# Substitutions in a minibinder against a bacterial WGR domain-containing protein

The target was a bacterial WGR domain-containing protein.

Target sequence: MLKLYKFSAGKKEYWETWENENGSHTVHWGELGTRGESKNVKKTLLKNAEKQIQAEIDLIMEDGYRSIADDDHRTLLIEYAVQGMGSAEDLQKRHRLQERMDETLGWTGLGACDGGSIGSGSMEVCNFVVDFEIAKRVIEQDLAGTEFENYTRIVDENACDED

Starting minibinder: QVYVRIEDDELKVLFIGKDGTTMPFRFSGVSESYFLRFMQKVIDSLSDYLSEEEKVELEERMFKQFKILRELRLRRRRRRRRRRRQ

Co-folded model of the target and the binder:
Amino acid sequence: MLKLYKFSAGKKEYWETWENENGSHTVHWGELGTRGESKNVKKTLLKNAEKQIQAEIDLIMEDGYRSIADDDHRTLLIEYAVQGMGSAEDLQKRHRLQERMDETLGWTGLGACDGGSIGSGSMEVCNFVVDFEIAKRVIEQDLAGTEFENYTRIVDENACDED
Amino acid sequence: QVYVRIEDDELKVLFIGKDGTTMPFRFSGVSESYFLRFMQKVIDSLSDYLSEEEKVELEERMFKQFKILRELRLRRRRRRRRRRRQ
């Protein structure tokens, strides 16, 4: 699996590829924060899928797409209030939210969900994203009207040094 | 009286008081700064039940377990790439 980005003035784009179970490859790309477009790359009589994908990788990197280092990701927290130390239902809700965020952030090129915490009156889900403000907007839109809409805040953990 | 362990790919802290009070906490993640916030939350929540020495010991135990958890999670992410499909 490979995920590449091209951030330029006024436009942020992603391009990613992964191998499917049947040996074909999915290529998925678009503007950061949108679900973008996909295609499937299959083995042909003349070329295997890996050669085709490598040729596309070479072209997209020549066009200025690059990986983003882990240290350049932002840690995005979604926080909820819970009674006391949290219930078994709260823990299951956290796990469902983790799955939802991993899917939403992945399909919009923004990142992935890593985990979270629960205890002492709050429940949180932790995400790694390449753009905090775009991710916050996408998450707010995704969670509206769902069981998850009642978050208390969405926080850039890397910017929480106000103490 | 305070238990700190890795359970089900999460760091669990469990305080059990002499009066039967229980206070469980769970954490998962790889960000040290996020972990330090969680650790402070645990210490603040238990401040009425622990001496200053016990707080320092708890912090040391939690941080040690966090480093183990972090390595386990990072190794899994490198070996296992999760693919999402619609």
């Amino acid at each position: 699996m490979l995920k590449l980005y091209k951030f330029s003035a006024g436009k942020k784009e992603y391009w990613e590829t992964w191998e499917n179970e049947n040996g074909s490859h999915t290529v998925h790309w678009g503007e950061l924060g949108t679900r973008g477009e996909s295609k499937n790359v299959k083995k042909t009589l003349l070329k295997n899928a890996e050669k085709q994908i490598q040729a596309e990788i070479d072209l997209i990197m020549e066009d200025g797409y690059r990986s983003i280092a882990d240290d350049d990701h932002r840690t995005l927290l979604i926080e909820y209030a819970v009674q006391g130390m949290g219930s078994a239902e709260d823990l299951q809700k956290r796990h469902r939210l983790q799955e939802r965020m991993d899917e939403t952030l992945g399909w919009t090129g923004l990142g992935a969900c890593d985990g979270g915490s629960i205890g002492s009156g709050s429940m949180e889900v932790c995400n790694f994203v390449v753009d905090f403000e775009i991710a916050k907007r996408v998450i707010e839109q995704d969670l509206a009207g769902t069981e998850f809409e009642n978050y208390t805040r969405i926080v850039d953990e890397n910017a929480c040094d106000e103490d | 009286q305070v238990y700190v362990r890795i359970e089900d790919d999460e760091l669990k802290v469990l305080f059990i008081g002499k009066d039967g009070t229980t206070m469980p906490f769970r954490f998962s993640g790889v960000s040290e700064s996020y972990f330090l916030r969680f650790m402070q939350k645990v210490i603040d929540s238990l401040s009425d039940y622990l001496s200053e020495e016990e707080k320092v010991e708890l912090e040391e135990r939690m941080f040690k377990q966090f480093k183990i958890l972090r390595e386990l999670r990072l190794r899994r992410r490198r070996r296992r790439r999760r693919r999402r499909r619609q």

All structures were modelled and all effects on binding predicted from them, not measured.

## Step 1: Glu10 to Gly

Changing Glu10 to Gly, in the binder's second strand, decreased predicted affinity. The glutamate had formed a salt bridge with Arg94 and a hydrogen bond with His95 on a target helix. Glycine kept neither and the pose shifted, suggesting that the carboxylate helped anchor the binder.

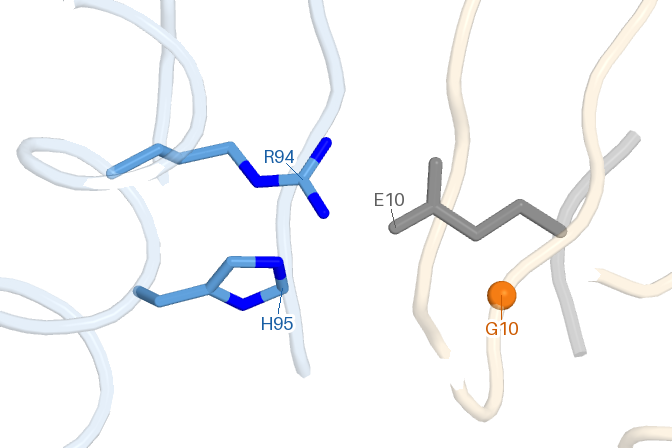
Glu10 to Gly near Arg94 and His95, with the old side chain gray, the new residue orange and target residues blue. Here and below, any dashes link polar atoms that lie close in one sampled model; some don't hold up in repeat predictions, and the text doesn't count them.

## Step 2: Arg37 to Ile

Predicted affinity increased with Arg37 to Ile, in the first helix. Isoleucine still packed against the target's Glu157, but lost arginine's salt bridge to it and the contact with Cys160. The binder shifted, giving up some strand packing while gaining hydrogen bonds from Ser28 to the target's Arg94 and Gln98, and from the Ser31 backbone to Asp114. The shorter side chain may have allowed better seating. This became the best design so far.

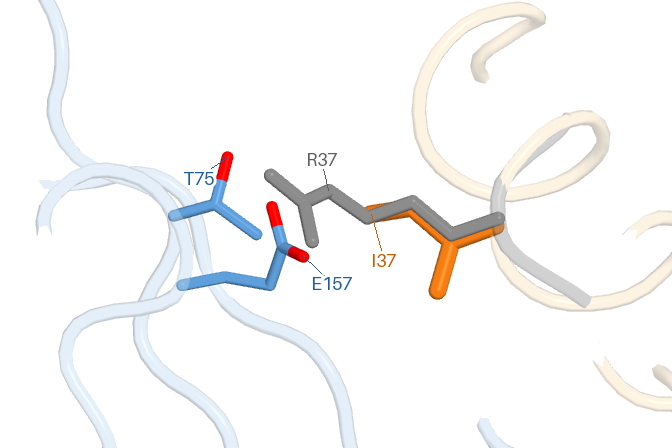
Arg37 to Ile beside target Thr75 and Glu157, with the old binder laid onto the new pose.

## Step 3: Arg85 to Pro

Arg85 to Pro, in the binder's tail, left predicted affinity essentially unchanged and was not kept. Arginine had only grazed the target's Trp107, so proline had little to lose.

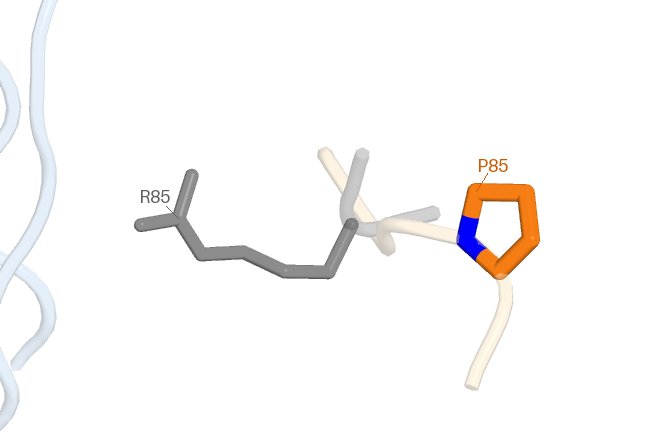
Arg85 to Pro, with no target residue near enough to draw.

## Step 4: Arg26 to Met, Gly29 to Asp, Tyr34 to Phe, Arg82 to Ile

This combination scored far below the best design so far, and the model could not place it reliably. Gly29 had lain in a loop beside the target's Asp114, where another aspartate might be repelled. The hydroxyl of Tyr34 and the charges of Arg26 and Arg82 were also removed, so no single cause could be assigned.

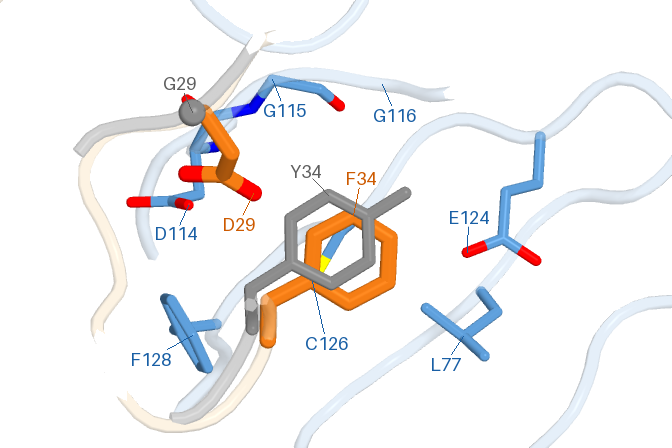
Tyr34 to Phe and Gly29 to Asp, laid onto the earlier pose near target Asp114, Glu124 and Cys126.

## Step 5: Lys41 to Gln

Replacing Lys41 with Gln in the first helix lowered predicted affinity. Lysine had hydrogen-bonded to the target's Ser122 and Gly119 backbone, whereas glutamine merely brushed Glu124. Binder Ser28 lost hydrogen bonds too. A long, positive side chain seemed better suited to this oxygen-rich patch.

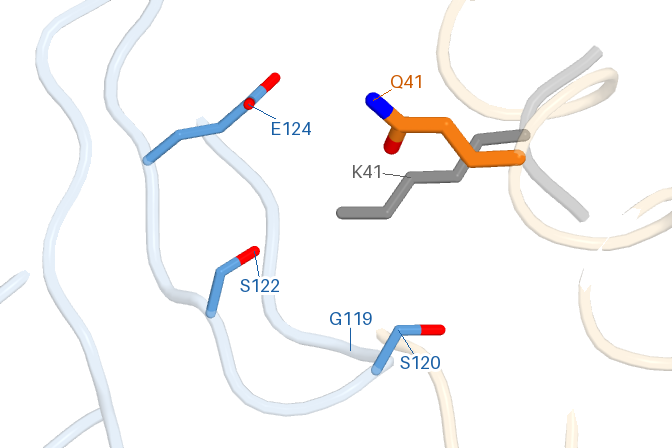
Lys41 to Gln beside target Gly119, Ser120, Ser122 and Glu124.

## Step 6: Ser31 to Thr, Phe38 to Tyr, Ser45 to Val, Arg85 to Lys

Together these substitutions sharply decreased predicted affinity. Val45 packed against the target's Ser120 but could not keep serine's hydrogen bond. However, Thr31 added a hydrogen bond to target Asp114, Tyr38 still rested on Ser117, and position 85 had contributed little. The contacts did not explain so large a fall.

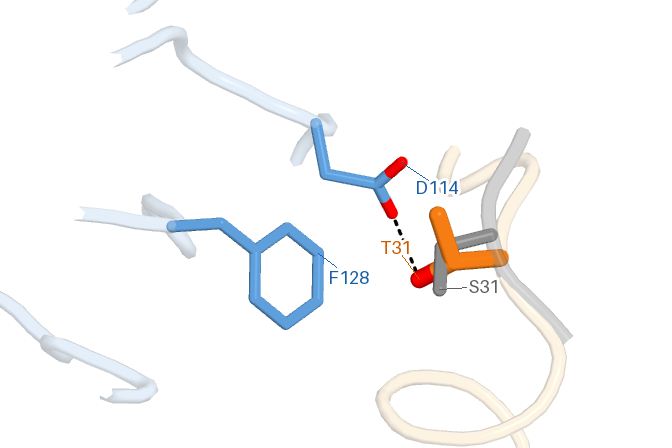
Ser31 to Thr beside target Asp114 and Phe128.

## Step 7: Arg82 to Asn

With Arg82 changed to Asn, the design scored about level with the best so far, which was retained. This tail arginine had paired with the target's Glu16 and lain against Trp18, Gly106 and Trp107; asparagine only skimmed Glu21. Those contacts, though extensive, appeared dispensable.

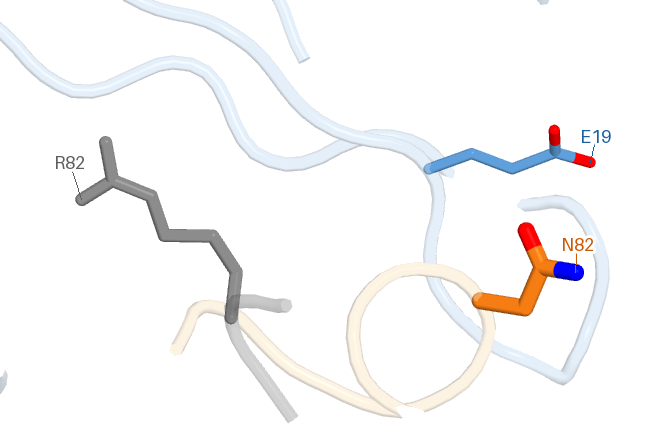
Arg82 to Asn near target Glu19, with the old binder laid onto the new pose.

## Step 8: Glu10 to Lys, Gly29 to Asn, Phe38 to Tyr, Arg80 to Thr

Predicted affinity fell steeply for this variant, whose pose was uncertain. Lys10 replaced the partner of the target's Arg94 with a like charge, a plausible liability given step 1. Added bulk at position 29, near target Asp114, or at 38, over Ser117, could also have contributed. Arg80 had made no lasting contact.

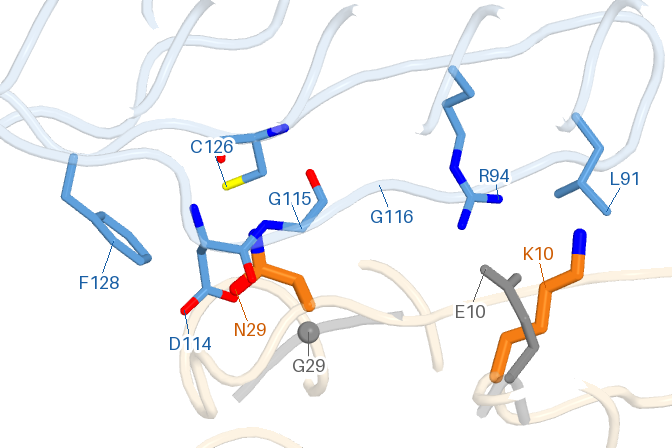
Gly29 to Asn and Glu10 to Lys, laid onto the earlier pose near target Arg94, Asp114 and Gly115.

## Step 9: Arg26 to Glu

Arg26 to Glu, in the third strand, scored below the best design so far. Backbone pairing with the target's Ile118 survived, but packing against Leu91 did not. Arginine's long aliphatic stem probably covered that hydrophobic residue better than a short acid could.

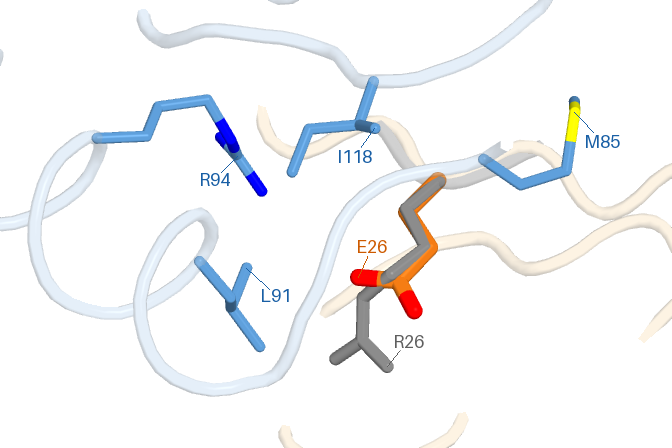
Arg26 to Glu among target Met85, Leu91, Arg94 and Ile118.

## Step 10: Arg77 to Asn

No appreciable change in predicted affinity followed Arg77 to Asn, in the second helix, and it was not adopted. The shorter residue lost arginine's hydrogen bonds to the backbone of target Cys113 and Asp114, which apparently mattered little.

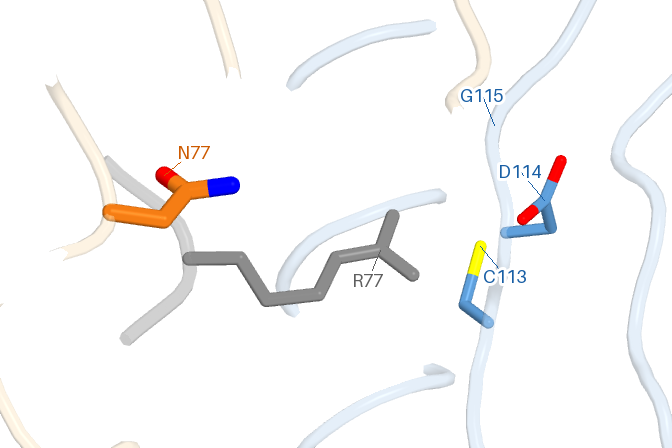
Arg77 to Asn near target Cys113, Asp114 and Gly115.

## Step 11: Pro24 to Arg, Ser28 to Thr, Val30 to Thr, Tyr34 to Phe

These substitutions jointly increased predicted affinity, and all were carried forward. Arg24, like proline, packed against the target's Met85. Thr28 gave up serine's hydrogen bonds to target Arg94 and Gln98, but kept backbone pairing with Gly116 and packed against Gly115. Thr30 added a side-chain hydrogen bond to Asp114, which valine could not offer.

Phe34 lost tyrosine's hydrogen bonds to target Ser117 and Glu124, but stayed on Gly116, Glu124 and Cys126 and also reached Leu77. Ring packing therefore seemed to matter more than the hydroxyl, and this substitution alone was unlikely to explain step 4. No individual change could be credited with the gain.

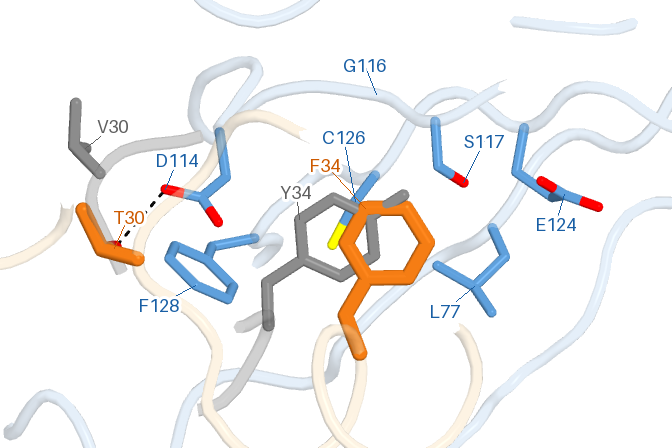
Tyr34 to Phe and Val30 to Thr among target Leu77, Asp114, Gly116, Glu124 and Cys126.

## Step 12: Thr28 to Leu, Phe38 to Gln, Lys41 to His, Arg81 to Asp

This set scored far below the new best design and gave no dependable pose. Leucine may have crowded the target's Gly115, and Gln38 removed the ring covering Ser117. His41 displaced a lysine now salt-bridged to target Glu124, while Asp81 reversed the charge facing Glu19. Any of these could have contributed.

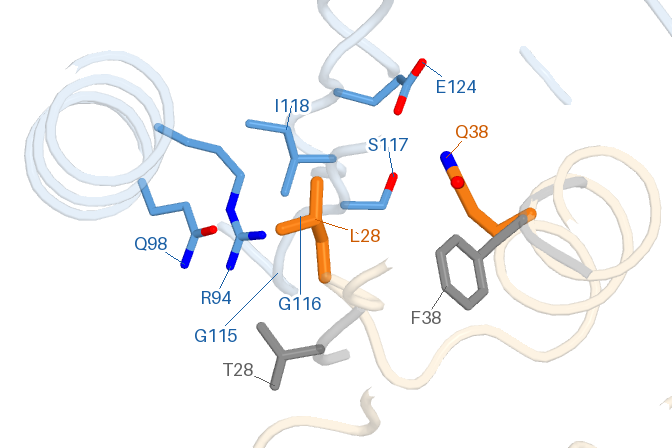
Thr28 to Leu and Phe38 to Gln, laid onto the earlier pose near target Gly115, Gly116 and Ser117.

## Step 13: Glu10 to Ala, Phe34 to Met, Arg82 to Ser, Arg85 to Pro

A large decrease in predicted affinity accompanied these substitutions. Ala10 lost the links to target Arg94 and His95. In a shifted pose, Met34 kept Leu77 but left Gly116, Glu124 and Cys126 for Thr75 and Glu157. Since the binder had earlier tolerated changes at 82 and 85, positions 10 and 34 were the likelier causes.

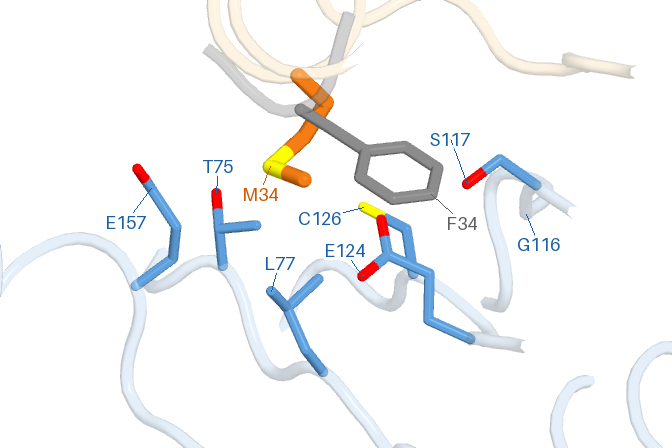
Phe34 to Met among target Thr75, Leu77, Glu124, Cys126 and Glu157.

## Step 14: Ser31 to Asn, Met39 to Arg, Arg73 to Leu, Arg82 to Gln

Predicted affinity held roughly steady with this group, which was not kept. Asn31 preserved serine's backbone hydrogen bond to target Asp114 and its packing on Phe128, and position 39 stayed clear of the target. Leu73 lost a hydrogen bond to the Asp114 backbone and Gln82 lost the salt bridge to Glu16, again suggesting that some arginines were expendable.

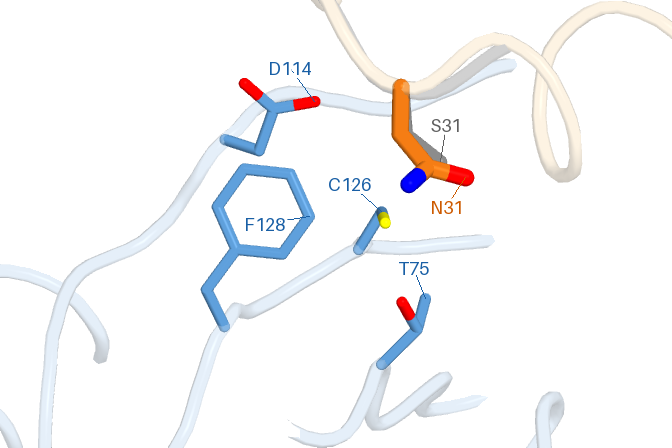
Ser31 to Asn near target Asp114 and Phe128.

## Step 15: Arg26 to Tyr, Phe27 to Asn, Thr28 to Ser, Arg84 to Ile

The resulting variant scored far below the best design so far. Backbone pairing persisted, and Ser28 regained a hydrogen bond to the target's Arg94. However, Tyr26 lost target Leu91, Asn27 scarcely reached Ser117 where phenylalanine had packed, and Ile84 lost the salt bridge to Glu16. Poorer packing along the strand was one possible explanation.

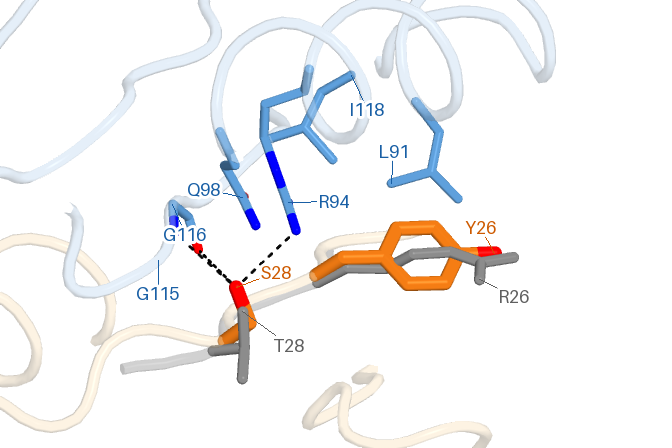
Thr28 to Ser and Arg26 to Tyr near target Leu91, Arg94, Gly116 and Ile118.

## Step 16: Arg26 to Thr, Thr28 to Tyr, Arg84 to Tyr, Gln86 to Tyr

These changes decreased predicted affinity. Thr26 hydrogen-bonded to the target's Arg94 but stopped packing against Leu91 and Ile118, while Tyr28 retained threonine's contacts. Tyr84 kept only target Trp18, losing Glu16, Gly106 and Trp107, and Tyr86 made no stable contact. The loss at Leu91 echoed step 9, though it was not isolated here.

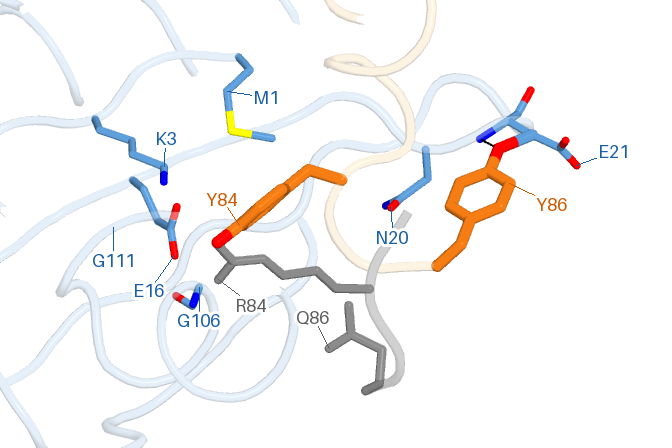
Arg84 to Tyr and Gln86 to Tyr near target Met1, Lys3, Glu16 and Gly106, with the old binder laid onto the new pose.

## The overall best design

The design from step 11 was best overall, with a confidently modelled interface and predicted affinity far above the start. It combined Pro24 to Arg, Ser28 to Thr, Val30 to Thr, Tyr34 to Phe and Arg37 to Ile.

Final sequence: QVYVRIEDDELKVLFIGKDGTTMRFRFTGTSESFFLIFMQKVIDSLSDYLSEEEKVELEERMFKQFKILRELRLRRRRRRRRRRRQ

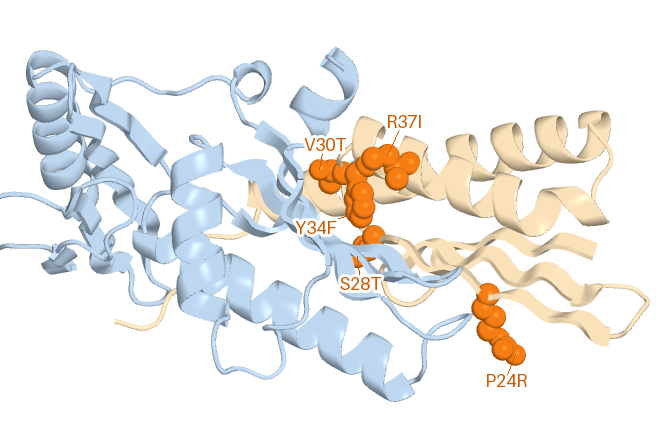
The final complex, with the target pale blue, the binder pale orange and substituted side chains as orange spheres.

## What the target wants from a binder

The predictions favored a binder strand paired through positions 26 and 28 with the target's Ile118 and Gly116. Single substitutions supported an acid at binder position 10 facing target Arg94 and His95, a long side chain at 26 covering Leu91, isoleucine over arginine at 37 beside Glu157, and lysine at 41 near Gly119 and Ser122.

Combined substitutions pointed more tentatively to phenylalanine at binder positions 27, 34 and 38, packed against the target's sheet, threonine at 28 and 30, and glycine at 29. Binder arginines 73, 77, 82 and 85 appeared replaceable. The changes to avoid were removing the acid at 10, shortening 26 or 41 and, less certainly, enlarging 29 or stripping the interface of its aromatic rings.